Mutating an antibody Fv against a helix-turn-helix protein

The target, a helix-turn-helix domain-containing protein from Rhizobiaceae: MSAIAHIRKNIFVANQDEFASIAGVTQPTVSRWERGAGETMTLEQMARIRAEAEARGIVWNDRWFFEPPVTEAAQ

The starting heavy and light variable domains: VH: QVKLQQSGAEFVKAGASVKLSCKTSGYTFTKRYMHWVKQSPGQGLEWIGEINPLIGTTNYNQKFKGKATLTVDKSSSTAYMHLNSLTSEDSAVYYCTSLKFDSSSWGQGTTVTVSS VL: DIELTQSPLSLPVSLGDQASISCTSSQSLRYSKGINFLHWYLQKPGQSPKLLIYTASNRASGVPDRFSGSGSGTDFTLKISRVEAADLGIYFCSQDLKAPVTFGGGTKLEIK

Co-folded model of the target and the binder:
């Protein structure tokens, strides 16, 4: 599972449309990120995602942008 | 506003243990992971590990597994690091930090001095 | 582990000079196009490290524009256009792209 897919599915428990709104992008952009095109994500998009997590009371780890948690990375 | 206040200097004998503290204020303690960093004289900075302050789960640098144990006390908004079986190579300044990539906050550091 | 090598280890300057510090990574730090997870810290004498530049080229809040960072992939540079006394201390590069988080060995910026 990609790092972005982990954030969307397991951290936010959101579909791609909802996550697109959180990051300030379109659903096709989220789909591309999850297929390994995270290279197009901007710092502003990362900041939006983290701010929303904070607003929801989620304990945030910036390293989630780079690597899924160890149990997810074993797959 | 955001403040990470670390415990005072430690002067300990080789073989002993020490427990360092990092008390936070100016933000919600359970908002982000807490990290610990070692600064050795002349060797620079080494990341020790991180802890989820809500549930206590940890991830360690392999180099420090067995040496360091990270814990938290949510009720006091305080993170702790326990160092065991101290040697002179553990003499260093230890920092707690948010290690947030665009706005990290760092404690003032705790000096640990290990004598034989 | 990703190793970061800084150069020079000591950089004597006169106030008002331009200073340039290099950081070379053993692996690419590129996360995405135009985003490299290489950060710069300044540790002033007697103080803890303070974030100066994040993601190679972005100044942290409150950092003056005489500080600039550049580079991509494995090679990065921090420049100070007009050194002031407040800029003296040890500069560290850091990467958090891959655990363990690692730091460069430091560059001491000091008066001639």
């Amino acid at each position: 599972m990609s790092a972005i897919a982990h954030i969307r599915k397991n951290i936010f428990v959101a579909n791609q449309d909802e996550f697109a709104s959180i990051a300030g992008v379109t659903q096709p952009t989220v789909s591309r990120w999850e297929r390994g095109a995270g290279e197009t994500m901007t710092l502003e998009q990362m900041a939006r995602i983290r701010a929303e997590a904070e607003a929801r009371g989620i304990v945030w780890n910036d390293r989630w942008f780079f690597e899924p948690p160890v149990t997810e990375a074993a797959q | 506003q955001v403040k990470l206040q670390q415990s005072g200097a430690e002067f300990v004998k080789a073989g002993a243990s020490v427990k360092l503290s990092c008390k936070t204020s100016g933000y919600t303690f359970t908002k982000r992971y807490m990290h610990w960093v070692k600064q050795s004289p002349g060797q620079g900075l080494e990341w020790i590990g991180e802890i989820n302050p809500l549930i206590g789960t940890t991830n360690y640098n392999q180099k420090f597994k067995g040496k360091a144990t990270l814990t938290v006390d949510k009720s006091s908004s305080t993170a702790y690091m326990h160092l065991n079986s101290l040697t002179s190579e553990d003499s260093a300044v230890y920092y707690c930090t948010s290690l947030k990539f665009d706005s990290s906050s760092w404690g003032q550091g705790t000096t640990v001095t290990v004598s034989s | 582990d990703i190793e970061l090598t800084q150069s020079p280890l000591s950089l004597p300057v006169s106030l008002g000079d331009q200073a340039s510090i290099s950081c070379t990574s053993s692996q690419s730090l590129r996360y995405s196009k135009g985003i490299n997870f290489l950060h710069w810290y300044l540790q002033k004498p007697g103080q803890s490290p303070k974030l100066l530049i994040y993601t190679a080229s972005n100044r942290a809040s409150g950092v003056p524009d005489r500080f600039s960072g550049s580079g991509s992939g494995t090679d990065f540079t921090l420049k100070i256009s007009r050194v002031e006394a407040a800029d003296l201390g040890i500069y560290f590069c850091s990467q958090d792209l891959k655990a363990p988080v690692t730091f460069g060995g430091g560059t001491k910026l000091e008066i001639k």

The site centered on the target's helical residues Leu43, Met46, Arg50, Glu54 and Asp62 to Phe66, with loops around Glu39 and Val59. Residues marked heavy or light are the antibody's, numbered sequentially along each chain, and the rest are the target's. All structures and binding outcomes here are computational predictions, not measurements.

The first mutant was heavy F101R, in CDR-H3, where the phenylalanine packed against Leu43, Asp62 and Phe65. In the model, this left the antibody worse at binding, and it was dropped. No reliable pose emerged, but a charge probably suits this largely hydrophobic patch poorly.

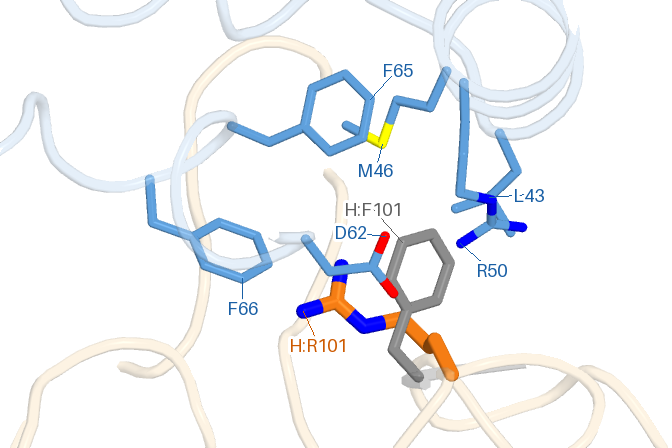
Heavy F101R overlaid on the earlier pose near Leu43, Asp62 and Phe65, with the old side chain gray, the new one orange and target residues blue. Only one of the repeated predictions is pictured each time, with dashes for its possible hydrogen bonds; only those that persist from model to model count as bonds in the text.

Next came heavy Y33F/light D96Y. Heavy Tyr33, in CDR-H1, lay against Val59, Trp60, Asn61 and Trp64, while light Asp96, in CDR-L3, only grazed Arg63 and Phe66. The model estimated that the pair boosted binding, making this the best design so far. Heavy Phe33 kept the backbone hydrogen bond to Trp60, and light Tyr96 packed against Arg63. The larger side chain may have filled a gap, though the mutations were not tested separately here.

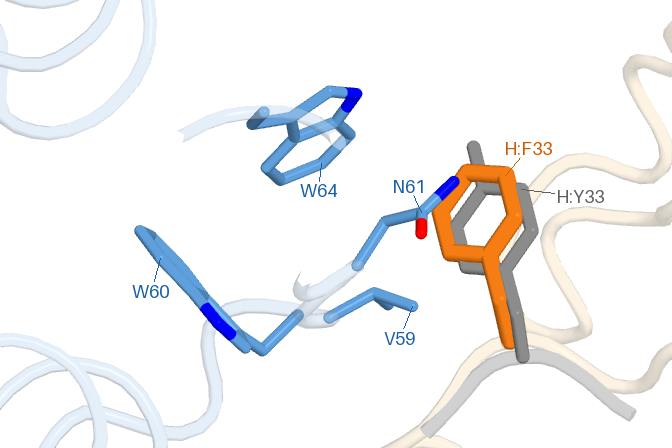
Heavy Y33F beside Val59, Trp60, Asn61 and Trp64.

Heavy F33N/light F37S replaced that new phenylalanine and another in CDR-L1, which touched Leu43, Met46 and Phe66. Predicted affinity was severely compromised, and the model could not place the antibody with confidence. Small polar side chains presumably left hydrophobic surface uncovered, but either mutation could have been responsible.

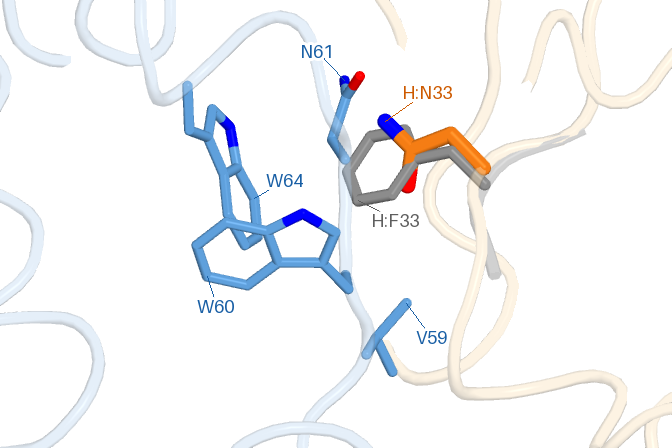
Heavy F33N overlaid on the earlier pose beside Val59, Trp60, Asn61 and Trp64.

In heavy N52H/light K98R, the CDR-H2 asparagine had rested on Val59 and the CDR-L3 lysine had just brushed Glu67. The expected effect on affinity was detrimental. The pose was uncertain, so contacts could not explain the loss.

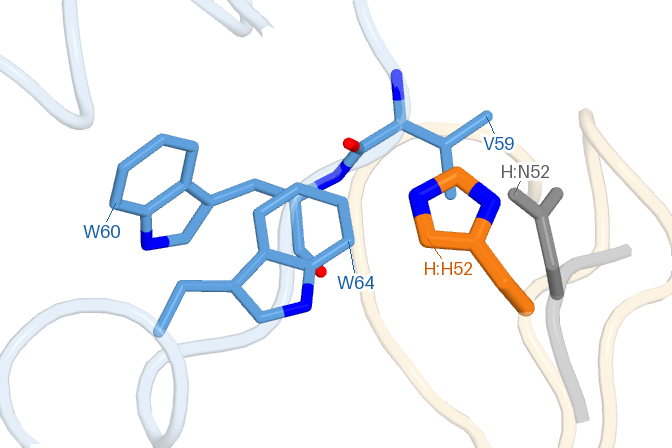
Heavy N52H overlaid on the earlier pose near Val59, Trp60 and Trp64.

Heavy K100G removed a CDR-H3 lysine that packed against Asp62 and Arg50, close to the arginine's positive charge. The modelled association seemed to improve, and the mutation was kept. The glycine scarcely reached Asp62, while heavy Lys31 gained a salt bridge to Glu54. Relief of repulsion or crowding is a plausible reason, although heavy Arg32 now sat near Arg50.

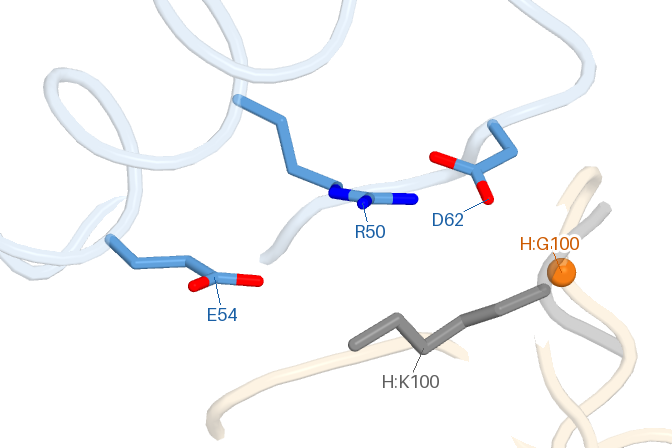
Heavy K100G with Arg50, Glu54 and Asp62.

Heavy E50L changed a CDR-H2 glutamate that hydrogen-bonded to Asn61 and formed a salt bridge with Arg63. This mutant was predicted to be a far worse binder than the best design so far, and it had no dependable pose. Leucine may have been an awkward, greasy neighbor for those polar residues.

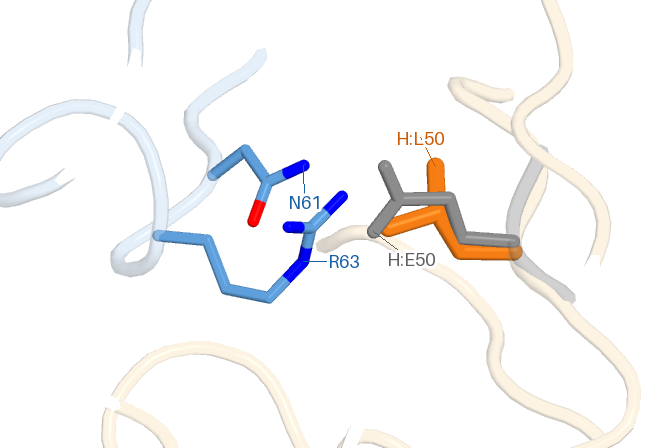
Heavy E50L overlaid on the earlier pose beside Asn61 and Arg63.

Light Y31I altered a CDR-L1 tyrosine that spanned Thr40, Met46 and Phe66. In the model, it appeared to weaken binding and was set aside. Isoleucine retained only the Phe66 contact, suggesting that the ring's reach mattered beyond simple hydrophobicity.

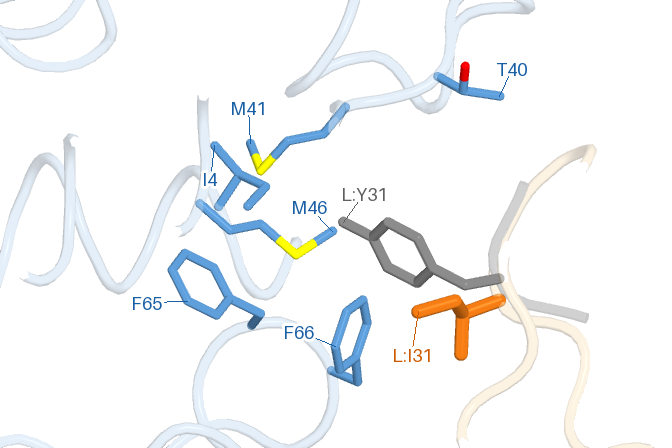
Light Y31I with Thr40, Met46, Phe65 and Phe66.

Heavy F33Y/light F37I restored the original tyrosine against Val59 to Asn61 and Trp64, and replaced the light-chain ring lying on Leu43, Met46 and Phe66. The model estimated stronger binding, and this became the best design so far. Heavy Tyr33 made the same contacts as the phenylalanine, light Ile37 touched only Phe66, and heavy Lys31 lost its salt bridge. These contacts did not account for the gain.

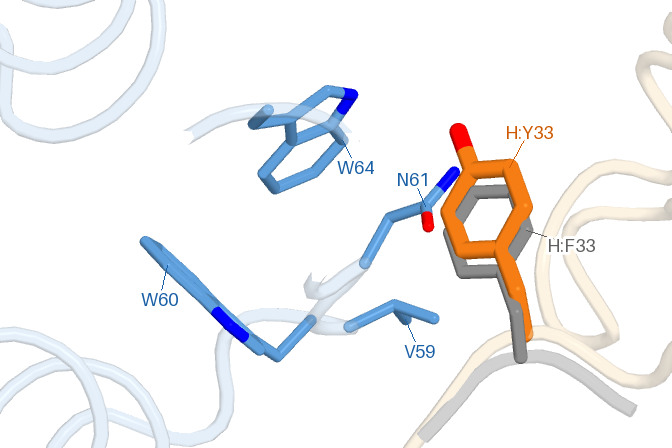
Heavy F33Y against Val59, Trp60, Asn61 and Trp64.

Light L97F enlarged a CDR-L3 leucine that packed on Phe66 and hydrogen-bonded to Arg63 through its backbone. Predicted affinity was conserved, so the leucine stayed. The ring still met Phe66 but the hydrogen bond vanished, while heavy Lys31 regained its salt bridge and heavy Phe101 reached Arg50. The changes may have cancelled out.

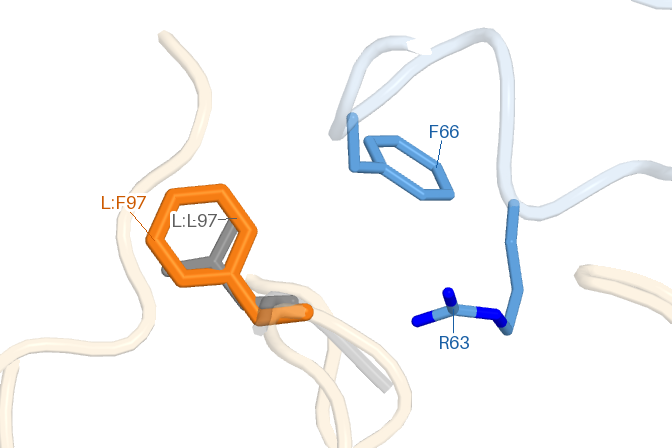
Light L97F with Arg63 and Phe66.

Heavy K31R/L54R involved a CDR-H1 lysine that touched Glu54 and shared a backbone hydrogen bond with Trp60, and a CDR-H2 leucine on Val59. No real effect on affinity was expected, and neither mutation was kept. Both arginines preserved those contacts, probably because their long stems could pack similarly. Heavy Arg54 added a hydrogen bond to the Gly57 backbone without evident benefit.

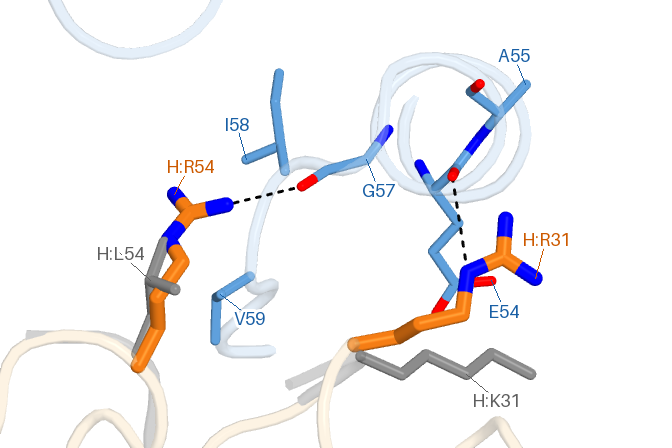
Heavy K31R/L54R with Glu54, Gly57 and Val59.

Light K33D/Y96S changed a CDR-L1 lysine lying against Glu39, along with the tyrosine that by now packed on Asp62, Arg63 and Phe66. The computed association deteriorated sharply, leaving no trustworthy pose. Aspartate might have repelled Glu39, and serine would have given up most of the ring's packing, but the two effects could not be separated.

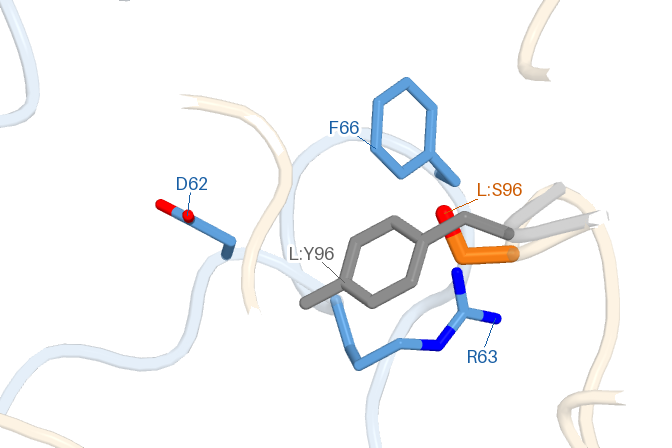
Light Y96S overlaid on the earlier pose near Asp62, Arg63 and Phe66.

Heavy G100L/F101E replaced the glycine at the edge of Asp62 and the phenylalanine nestled among Met46, Asp62, Phe65 and Phe66. The mutant was predicted to bind far worse than the best design so far, and its placement was unresolved. Leucine may have crowded the loop, while glutamate would have put a negative charge beside Asp62 and hydrophobic side chains. The latter would fit the earlier loss with arginine there.

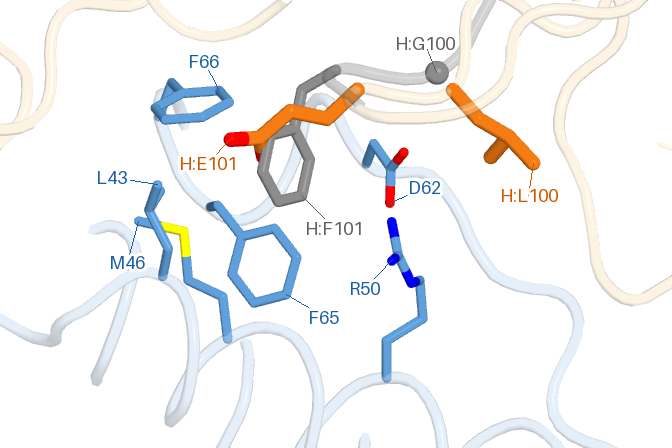
Heavy G100L/F101E overlaid on the earlier pose near Met46, Arg50, Asp62, Phe65 and Phe66.

Heavy R32H swapped a CDR-H1 arginine that formed a salt bridge with Glu54 but also pressed against the like-charged Arg50. In the model, binding appeared no better or worse, and the arginine remained. Histidine hydrogen-bonded to Glu54 and packed on Trp60, perhaps giving up an attraction and a repulsion together.

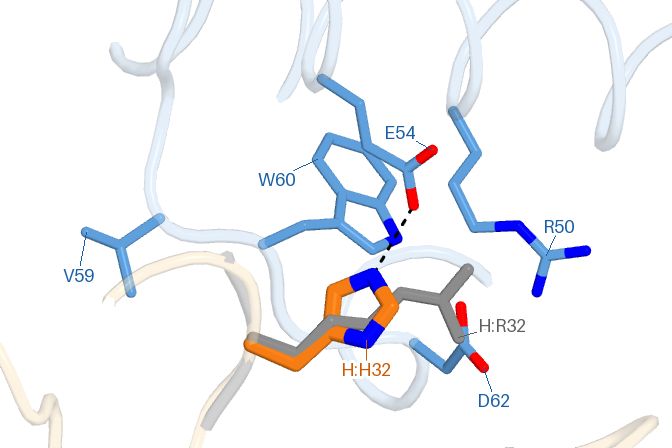
Heavy R32H with Arg50, Glu54 and Trp60.

Heavy E50A/T58Y changed the glutamate, which now only hydrogen-bonded to Asn61, and a CDR-H2 threonine with no lasting target contact. The model estimated essentially unchanged binding, so the pair was not adopted. Alanine made no steady contact and light Lys98 left Glu67, while the tyrosine packed on Ala73 and formed a backbone hydrogen bond with it. Either this compensated, or the earlier loss owed more to adding leucine than to removing glutamate.

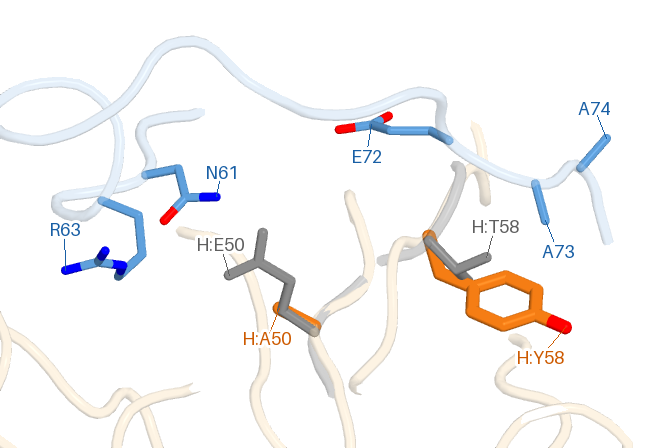
Heavy E50A/T58Y with Asn61, Arg63 and Ala73.

Heavy T58I changed the same unengaged threonine alone. Predicted affinity held, and the threonine was retained. Light Lys98 again left Glu67, and the isoleucine found no consistent partner, so it probably had little to contribute.

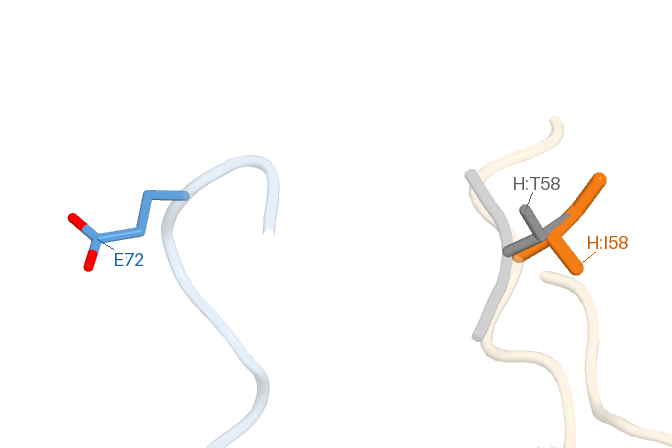
Heavy T58I near Glu72.

Heavy Y33F revisited the tyrosine on Val59, Trp60, Asn61 and Trp64, this time by itself. The expected effect on affinity was negligible, and the tyrosine stayed. Phenylalanine kept the same contacts and light Ile35 picked up Thr42. The hydroxyl thus seemed dispensable, which points to light F37I and, less directly, light D96Y as the sources of the gains in their pairs.

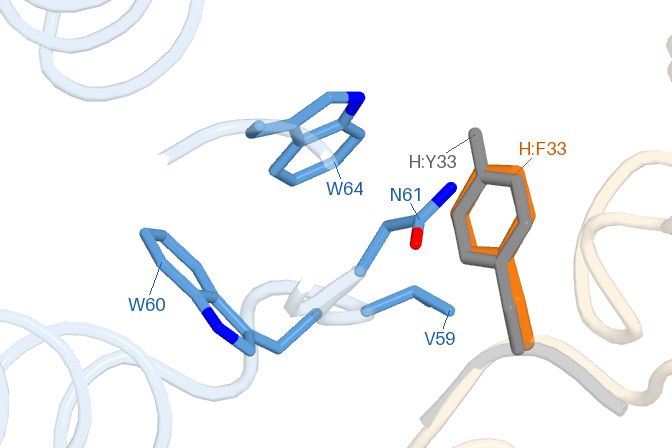
Heavy Y33F with Val59, Trp60, Asn61 and Trp64.

The best design overall carried heavy K100G and light F37I/D96Y. It was predicted to bind far better than the starting antibody, with a confidently modelled interface.

Its sequences were: VH: QVKLQQSGAEFVKAGASVKLSCKTSGYTFTKRYMHWVKQSPGQGLEWIGEINPLIGTTNYNQKFKGKATLTVDKSSSTAYMHLNSLTSEDSAVYYCTSLGFDSSSWGQGTTVTVSS VL: DIELTQSPLSLPVSLGDQASISCTSSQSLRYSKGINILHWYLQKPGQSPKLLIYTASNRASGVPDRFSGSGSGTDFTLKISRVEAADLGIYFCSQYLKAPVTFGGGTKLEIK

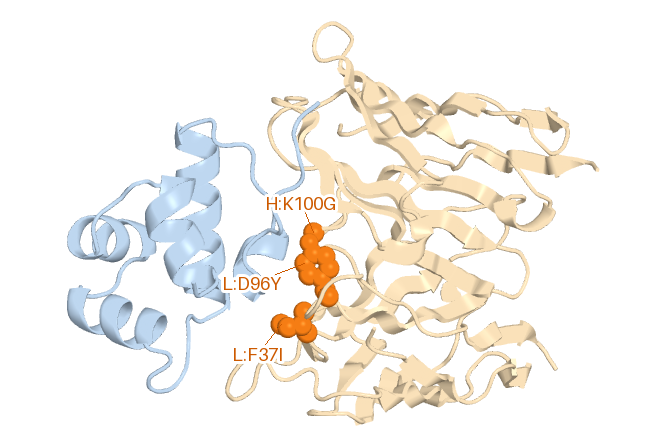
The final complex, with the target pale blue, the antibody pale orange and side chains that differ from the start as orange spheres.

Against this target, the predictions favored aromatic coverage of the helical surface, with heavy Phe101 and light Tyr31 around Met46 and Phe66, and light Tyr96 against Asp62, Arg63 and Phe66. Heavy position 33 accepted tyrosine or phenylalanine over Val59 to Trp64, with its backbone bonded to Trp60. Larger was not always preferred, since glycine beat lysine at heavy 100 near Arg50, and isoleucine appeared to beat phenylalanine at light 37. Heavy positions 31, 32, 54 and 58 and light 97 tolerated the replacements tried.

The predictions argued against a charge at heavy 101, leucine at heavy 50 beside Asn61 and Arg63, and isoleucine at light 31. Less certainly, because the evidence came from paired mutations, they also disfavored small polar residues at heavy 33, light 37 and light 96, and an acid at light 33 facing Glu39.